# Side-chain replacements at a nanobody interface with YgiN

The target is quinol monooxygenase YgiN from Gallaecimonas pentaromativorans.

Target sequence: MHEELAVVATIVAEQGFEAEVLAALKAVELKTQDEDGCLYYHLYRDSADSTRLVMLERWRDQAALDAHIAAAPFQALAQALEGKAQLQVTTLSREP

Starting nanobody, numbered sequentially: EVQLVESGGGLVQAGGSLRLSCVASGITISNRILAWYRQPPGNERDWVATIFESGTKYADSVKGRFTVSRDNAKNTLYLQMNSLEPEDTATYYCWDLNNNIWGQGTLVTVSS

All structures and outcomes here are computed predictions, not laboratory measurements.

## The CDR3 edge and CDR2

The first design makes the replacement N99L in CDR3, where the binder's Asn99 hydrogen-bonds to target Gln88. The modelled interface improves, and this design becomes the template, the basis for subsequent replacements and comparisons. Leu99 only grazes target Leu87, so the contacts explain little, though a less polar side chain may suit this strand.

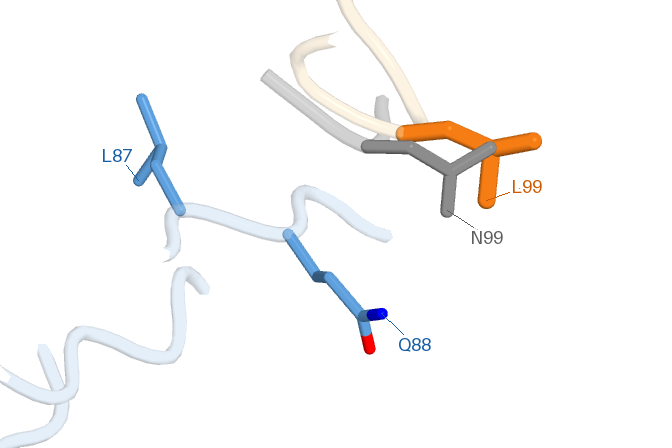
N99L beside target Leu87 and Gln88, with the old side chain in gray, the new one in orange and target residues in blue. Throughout, dashed lines are the polar contacts of just the one model drawn; the description keeps to bonds found in a majority of the models.

F52A removes a CDR2 ring that rests against Asp66 and Ile69 on a target helix. The modelled interface deteriorates sharply, and the template keeps Phe52. No reliable binding arrangement is predicted, which suggests that the ring helps seat the nanobody on the helix.

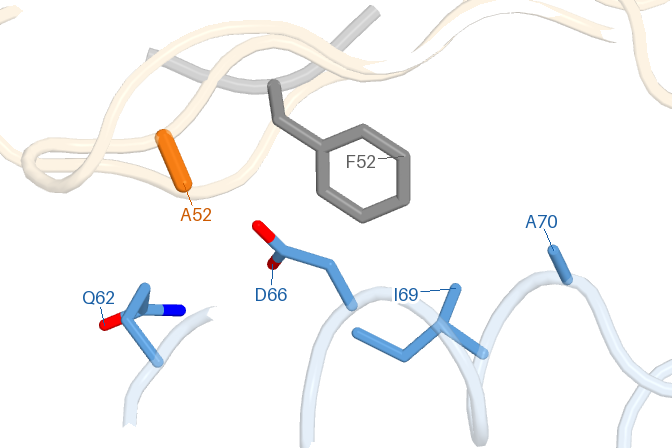
F52A with target Gln62, Asp66, Ile69 and Ala70.

Also in CDR2, T50I replaces a threonine in marginal contact with target Ile69. The modelled interface improves, and Ile50 joins Leu99 in the template. The isoleucine lies against target Ala70, whose backbone gains a hydrogen bond from binder Trp47, while binder Tyr37 now contacts and hydrogen-bonds to target Gln75. The larger, nonpolar side chain probably helps the neighbouring framework settle against the target.

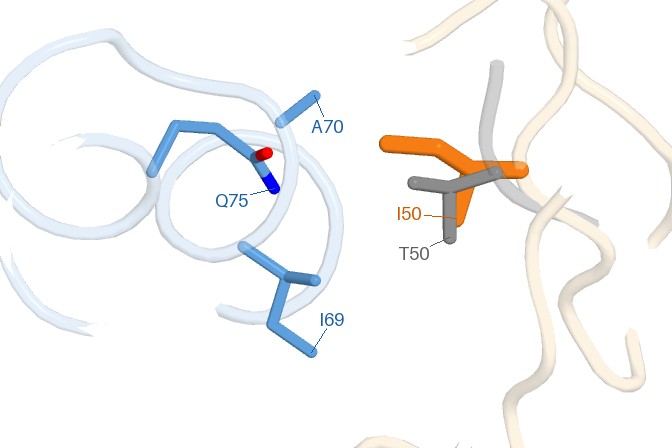
T50I with target Ile69, Ala70 and Gln75.

K57R exchanges the CDR2 lysine lying against target Ala70 for another positive residue. The result is a large deterioration of the modelled interface, so Lys57 stays. Arg57 still meets Ala70, but binder Leu99 and Asn100 lose their packing against target Gln88 and Ala78, respectively. Charge alone appears insufficient, and the broader guanidinium group may shift how the binder sits.

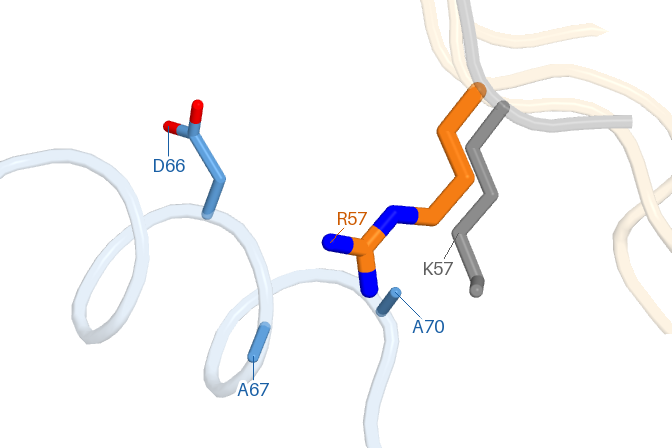
K57R with target Asp66, Ala67 and Ala70.

## CDR3 along the target strand

N98D alters a CDR3 asparagine that hydrogen-bonds to the backbone of target Val89 through both its main chain and its side chain. The modelled interface deteriorates, leaving the template unchanged. Asp98 keeps only the main-chain bond, and binder Tyr37, Trp95 and Leu99 lose packing against target Gln75, Ala78 and Gln88, respectively. A likely cause is that a carboxylate, unlike an amide, cannot donate a hydrogen bond to a backbone carbonyl.

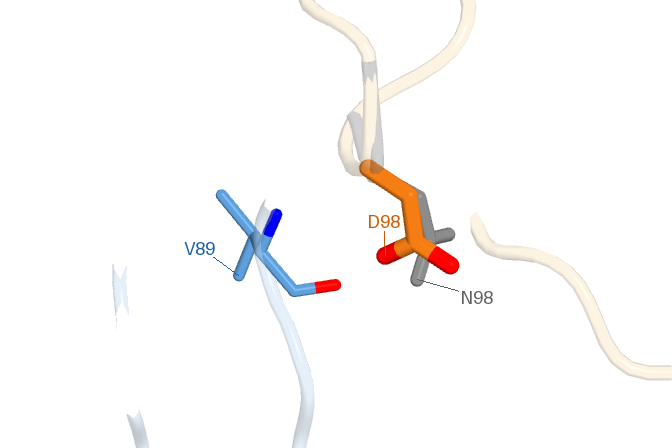
N98D with target Val89.

N98V puts a branched, nonpolar residue in place of the same asparagine opposite target Val89. Here the modelled interface deteriorates severely, and Asn98 is retained. The binder can no longer be placed on the target with confidence. Valine also lacks a side-chain donor, consistent with the amide helping to hold CDR3 against the strand.

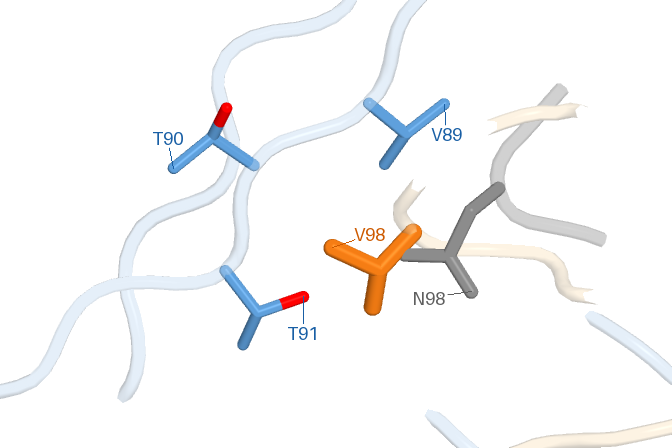
N98V with target Val89, Thr90 and Thr91.

In the template, binder Leu97 contacts target Ile69 and Phe74. With L97Y, the modelled interface improves greatly, and Tyr97 is carried forward alongside Ile50 and Leu99. The tyrosine keeps both contacts and reaches target Val89, while binder Trp95 gains contact with Ile69. The large ring probably fills the hydrophobic space between the target's helices and strand more completely.

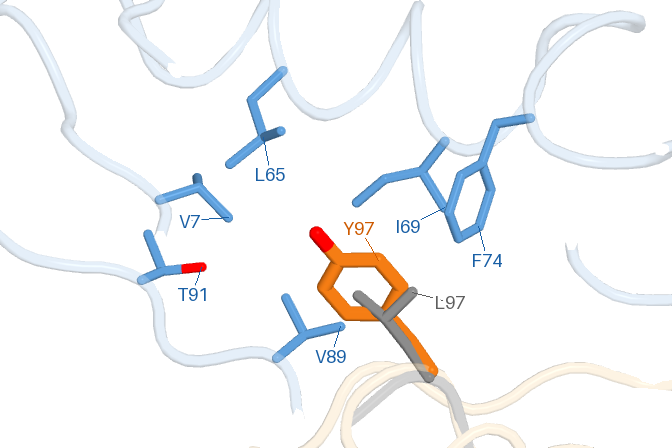
L97Y with target Val7, Leu65, Ile69, Phe74, Val89 and Thr91.

## The flanks of the interface

K57W introduces an indole in CDR2, where Lys57 now only brushes target Ala70. The modelled interface deteriorates markedly, and the replacement is dropped. Trp57 lies against target Asp66, Ala67 and Ala70, and binder Ser54 gains a hydrogen bond to Asp66. These added contacts do not explain the outcome, although a bulky, rigid group may be hard to accommodate here.

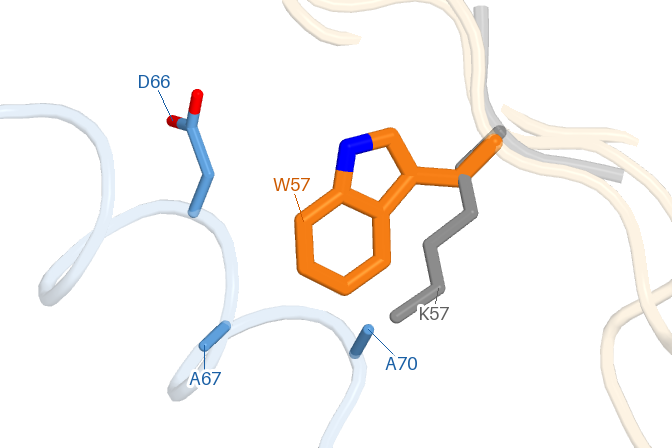
K57W with target Asp66, Ala67 and Ala70.

Binder Leu99 rests against target Gln88 in the current template, and L99K gives this position a positive charge. The modelled interface is essentially unchanged, so leucine remains. Lys99 preserves the packing and adds a hydrogen bond to Gln88. Its hydrocarbon stem may stand in for leucine, while the new bond may merely replace one to water.

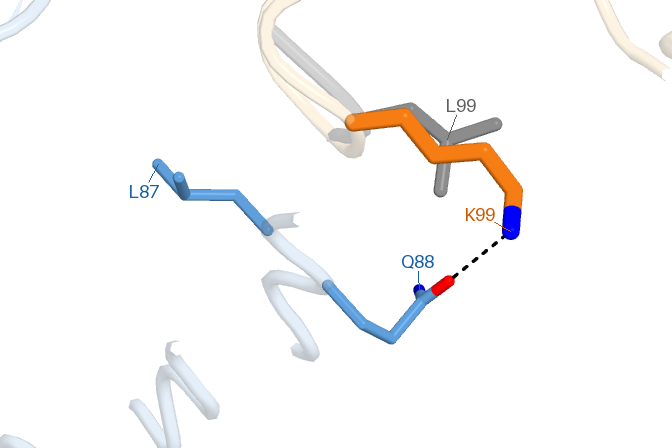
L99K with target Leu87 and Gln88.

L99N returns the leucine beside target Gln88 to the starting asparagine. This reversal makes the modelled interface deteriorate and is not adopted. Asn99 makes only faint contact with target Leu87 and Gln88, without its original hydrogen bond. As the first design also suggests, a short polar side chain seems to offer too little packing surface here.

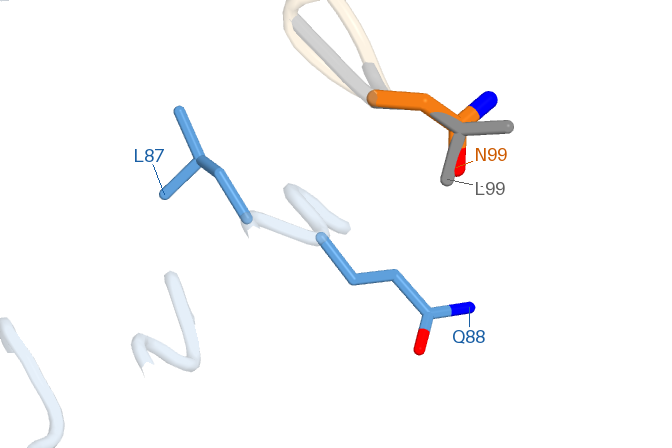
L99N with target Leu87 and Gln88.

## The hydrophobic patch and its rim

Y97S removes the binder ring that spans target Ile69, Phe74 and Val89. A steep deterioration of the modelled interface follows, and Tyr97 stays. Ser97 scarcely reaches target Leu87 and Val89, presumably leaving the hydrophobic space unfilled.

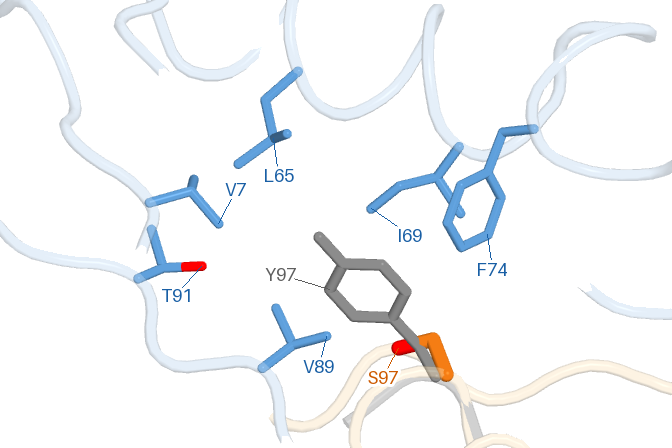
Y97S with target residues including Ile69, Phe74 and Val89.

Y97H presents a smaller, more polar ring to the same three target residues. The modelled interface deteriorates, though less than with serine, and the template is kept. His97 touches all three, but the side chain of binder Asn98 loses its hydrogen bond to the target Val89 backbone. Ring size and hydrophobicity may matter both for filling the site and for positioning the adjacent residue.

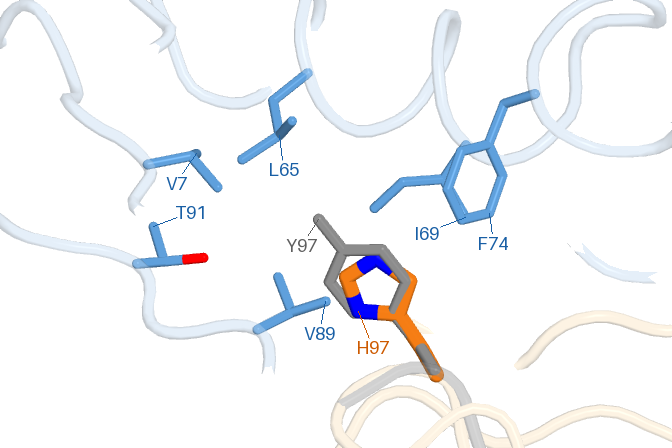
Y97H with target residues including Ile69, Phe74 and Val89.

L99M swaps the leucine against target Gln88 for a flexible, unbranched side chain. The modelled interface holds about level, and the template keeps Leu99. Met99 only skims target Leu87, which suggests that close packing against Gln88 is dispensable.

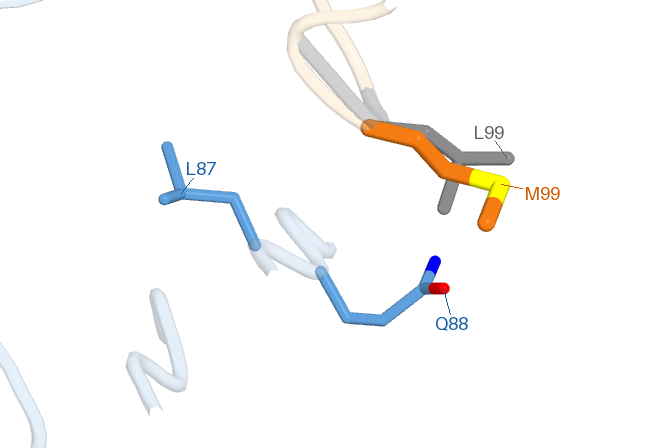
L99M with target Leu87 and Gln88.

L99F places an aromatic ring at that same contact with target Gln88. There is no appreciable change in the modelled interface, and leucine again remains. Phe99 lies against Gln88 much as leucine does. The position appears to accept varied shapes, provided they offer enough nonpolar surface.

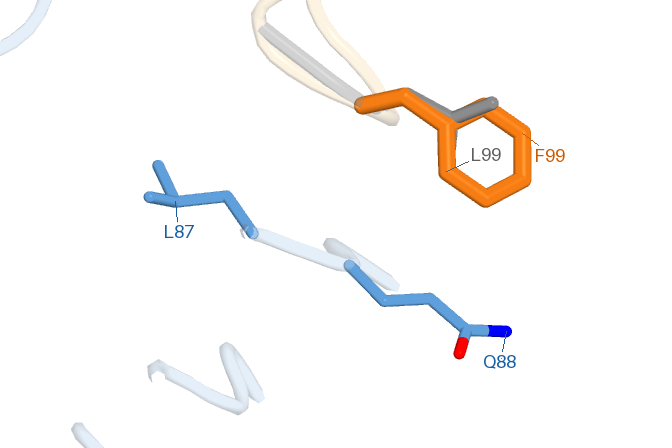
L99F with target Leu87 and Gln88.

In CDR1, I33L moves the branch point of a side chain that contacts target Ile69. The modelled interface stays much the same, and Ile33 is kept. Leu33 makes the same contact, so either isomer seems adequate to cover this spot.

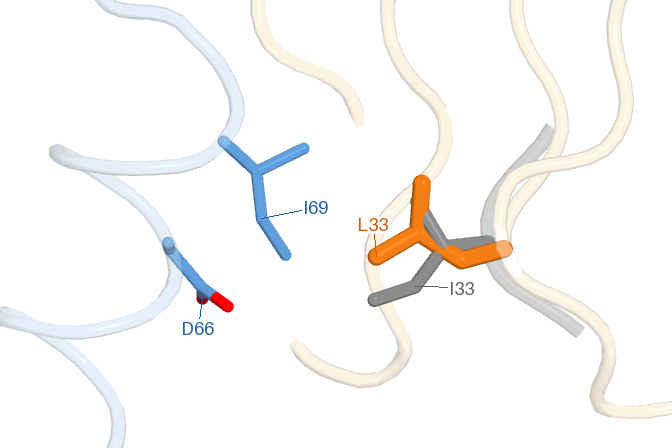
I33L with target Asp66 and Ile69.

## Contacts along the target helices

F52K substitutes a positive side chain for the CDR2 ring on target Asp66 and Ile69. The modelled interface deteriorates strongly, and Phe52 stays. Lys52 contacts Asp66 and forms a salt bridge with it, but no longer covers Ile69. The charge pair apparently cannot make up for the lost hydrophobic contact.

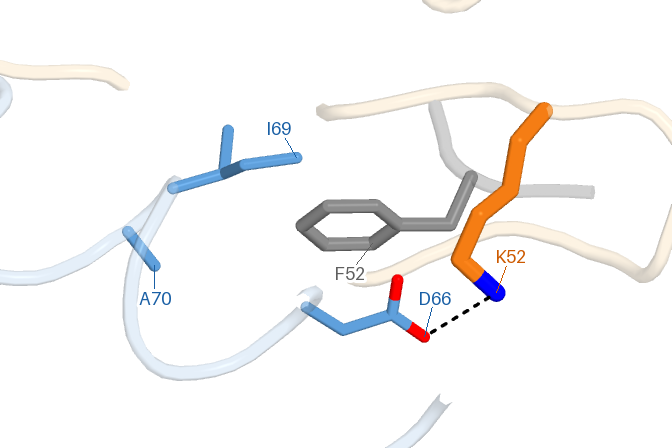
F52K with target Asp66, Ile69 and Ala70.

N100Y enlarges a CDR3 residue that contacts target Ala78 and Leu87 and hydrogen-bonds to the Ala78 backbone. In this design the modelled interface deteriorates, so Asn100 is retained. Tyr100 meets target Phe74, Leu87 and Val89 without that bond, while binder Arg45 and Lys57 gain packing against target Glu82 and Ala70, respectively. However, binder Trp47 loses its bond to the Ala70 backbone, and binder Trp95 loses contact with target Ile69 and Ala78. The extra ring may crowd a patch that the binder already occupies.

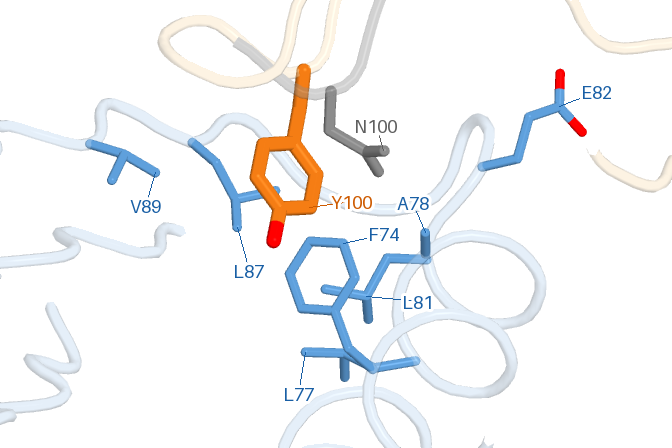
N100Y with target residues including Phe74, Ala78, Leu87 and Val89.

F52R puts arginine in place of the phenylalanine covering target Asp66 and Ile69. The modelled interface deteriorates heavily, and the template stands. Arg52 contacts target Gln62 and Asp66 and forms a salt bridge with the latter, but leaves Ile69. Together with the alanine and lysine designs, this points to nonpolar coverage of Ile69 as the ring's likely role.

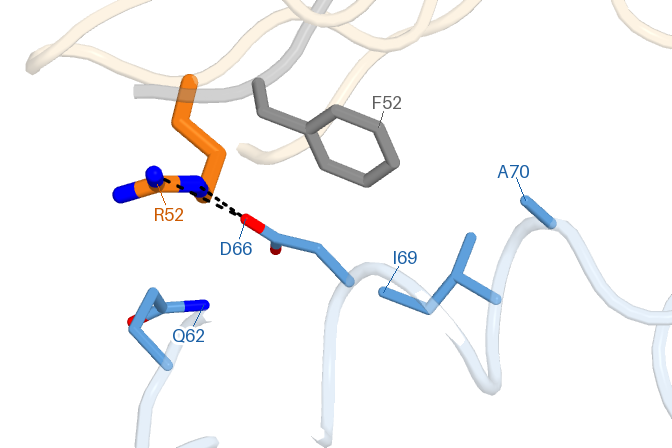
F52R with target Gln62, Asp66, Ile69 and Ala70.

K57Y replaces the CDR2 lysine that lightly touches target Ala70. The deterioration of the modelled interface is large, and Lys57 remains. Tyr57 makes only a glancing contact with target Asp66, which does not account for so large an effect. Arginine, tryptophan and tyrosine all end in broad, flat groups, so lysine's slender shape may be what suits this position.

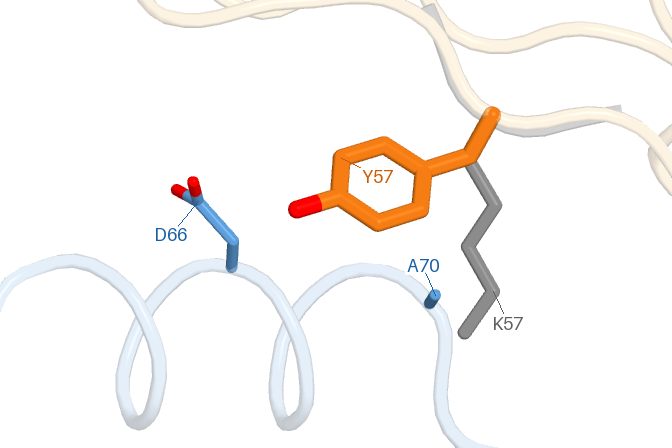
K57Y with target Asp66 and Ala70.

## The interface as a whole

The best design carries T50I+L97Y+N99L. Its modelled interface improves greatly on that of the starting nanobody and is predicted with confidence.

Final sequence: EVQLVESGGGLVQAGGSLRLSCVASGITISNRILAWYRQPPGNERDWVAIIFESGTKYADSVKGRFTVSRDNAKNTLYLQMNSLEPEDTATYYCWDYNLNIWGQGTLVTVSS

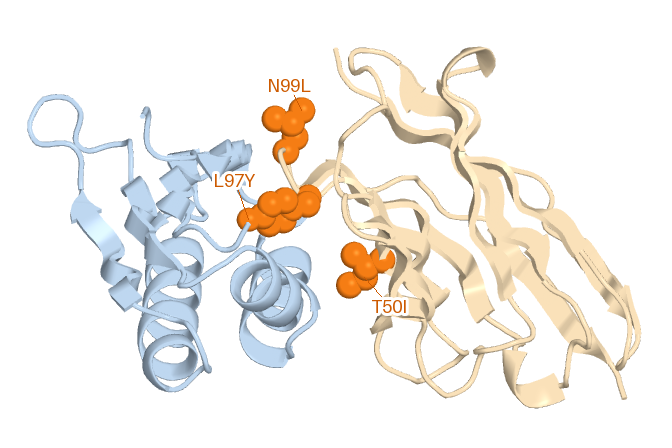
The final complex, with the target in pale blue, the binder in pale orange and the side chains of T50I+L97Y+N99L as orange spheres.

The predictions favor a binder that covers target Ile69, Phe74 and Val89 with large aromatic side chains, notably Phe52 and Tyr97, supported by Trp95 and by isoleucine or leucine at position 33. Nonpolar Ile50 suits target Ala70. Asparagine is preferred at binder positions 98 and 100, where it hydrogen-bonds to the target backbone at Val89 and Ala78. Framework residues Tyr37, Arg45, Trp47 and Trp102 engage the target from Ala70 to Glu82, although no design tests them individually.

Binder position 99 accepts leucine, methionine, phenylalanine or lysine about equally, whereas position 57 favors lysine over every alternative tried. The predictions disfavor small or positively charged residues at 52, broad side chains at 57, smaller residues at 97, loss of the amide at 98, asparagine at 99 and tyrosine at 100. Above all, they favor preserving hydrophobic coverage and hydrogen bonds to the target backbone over trading these for a salt bridge or extra contacts.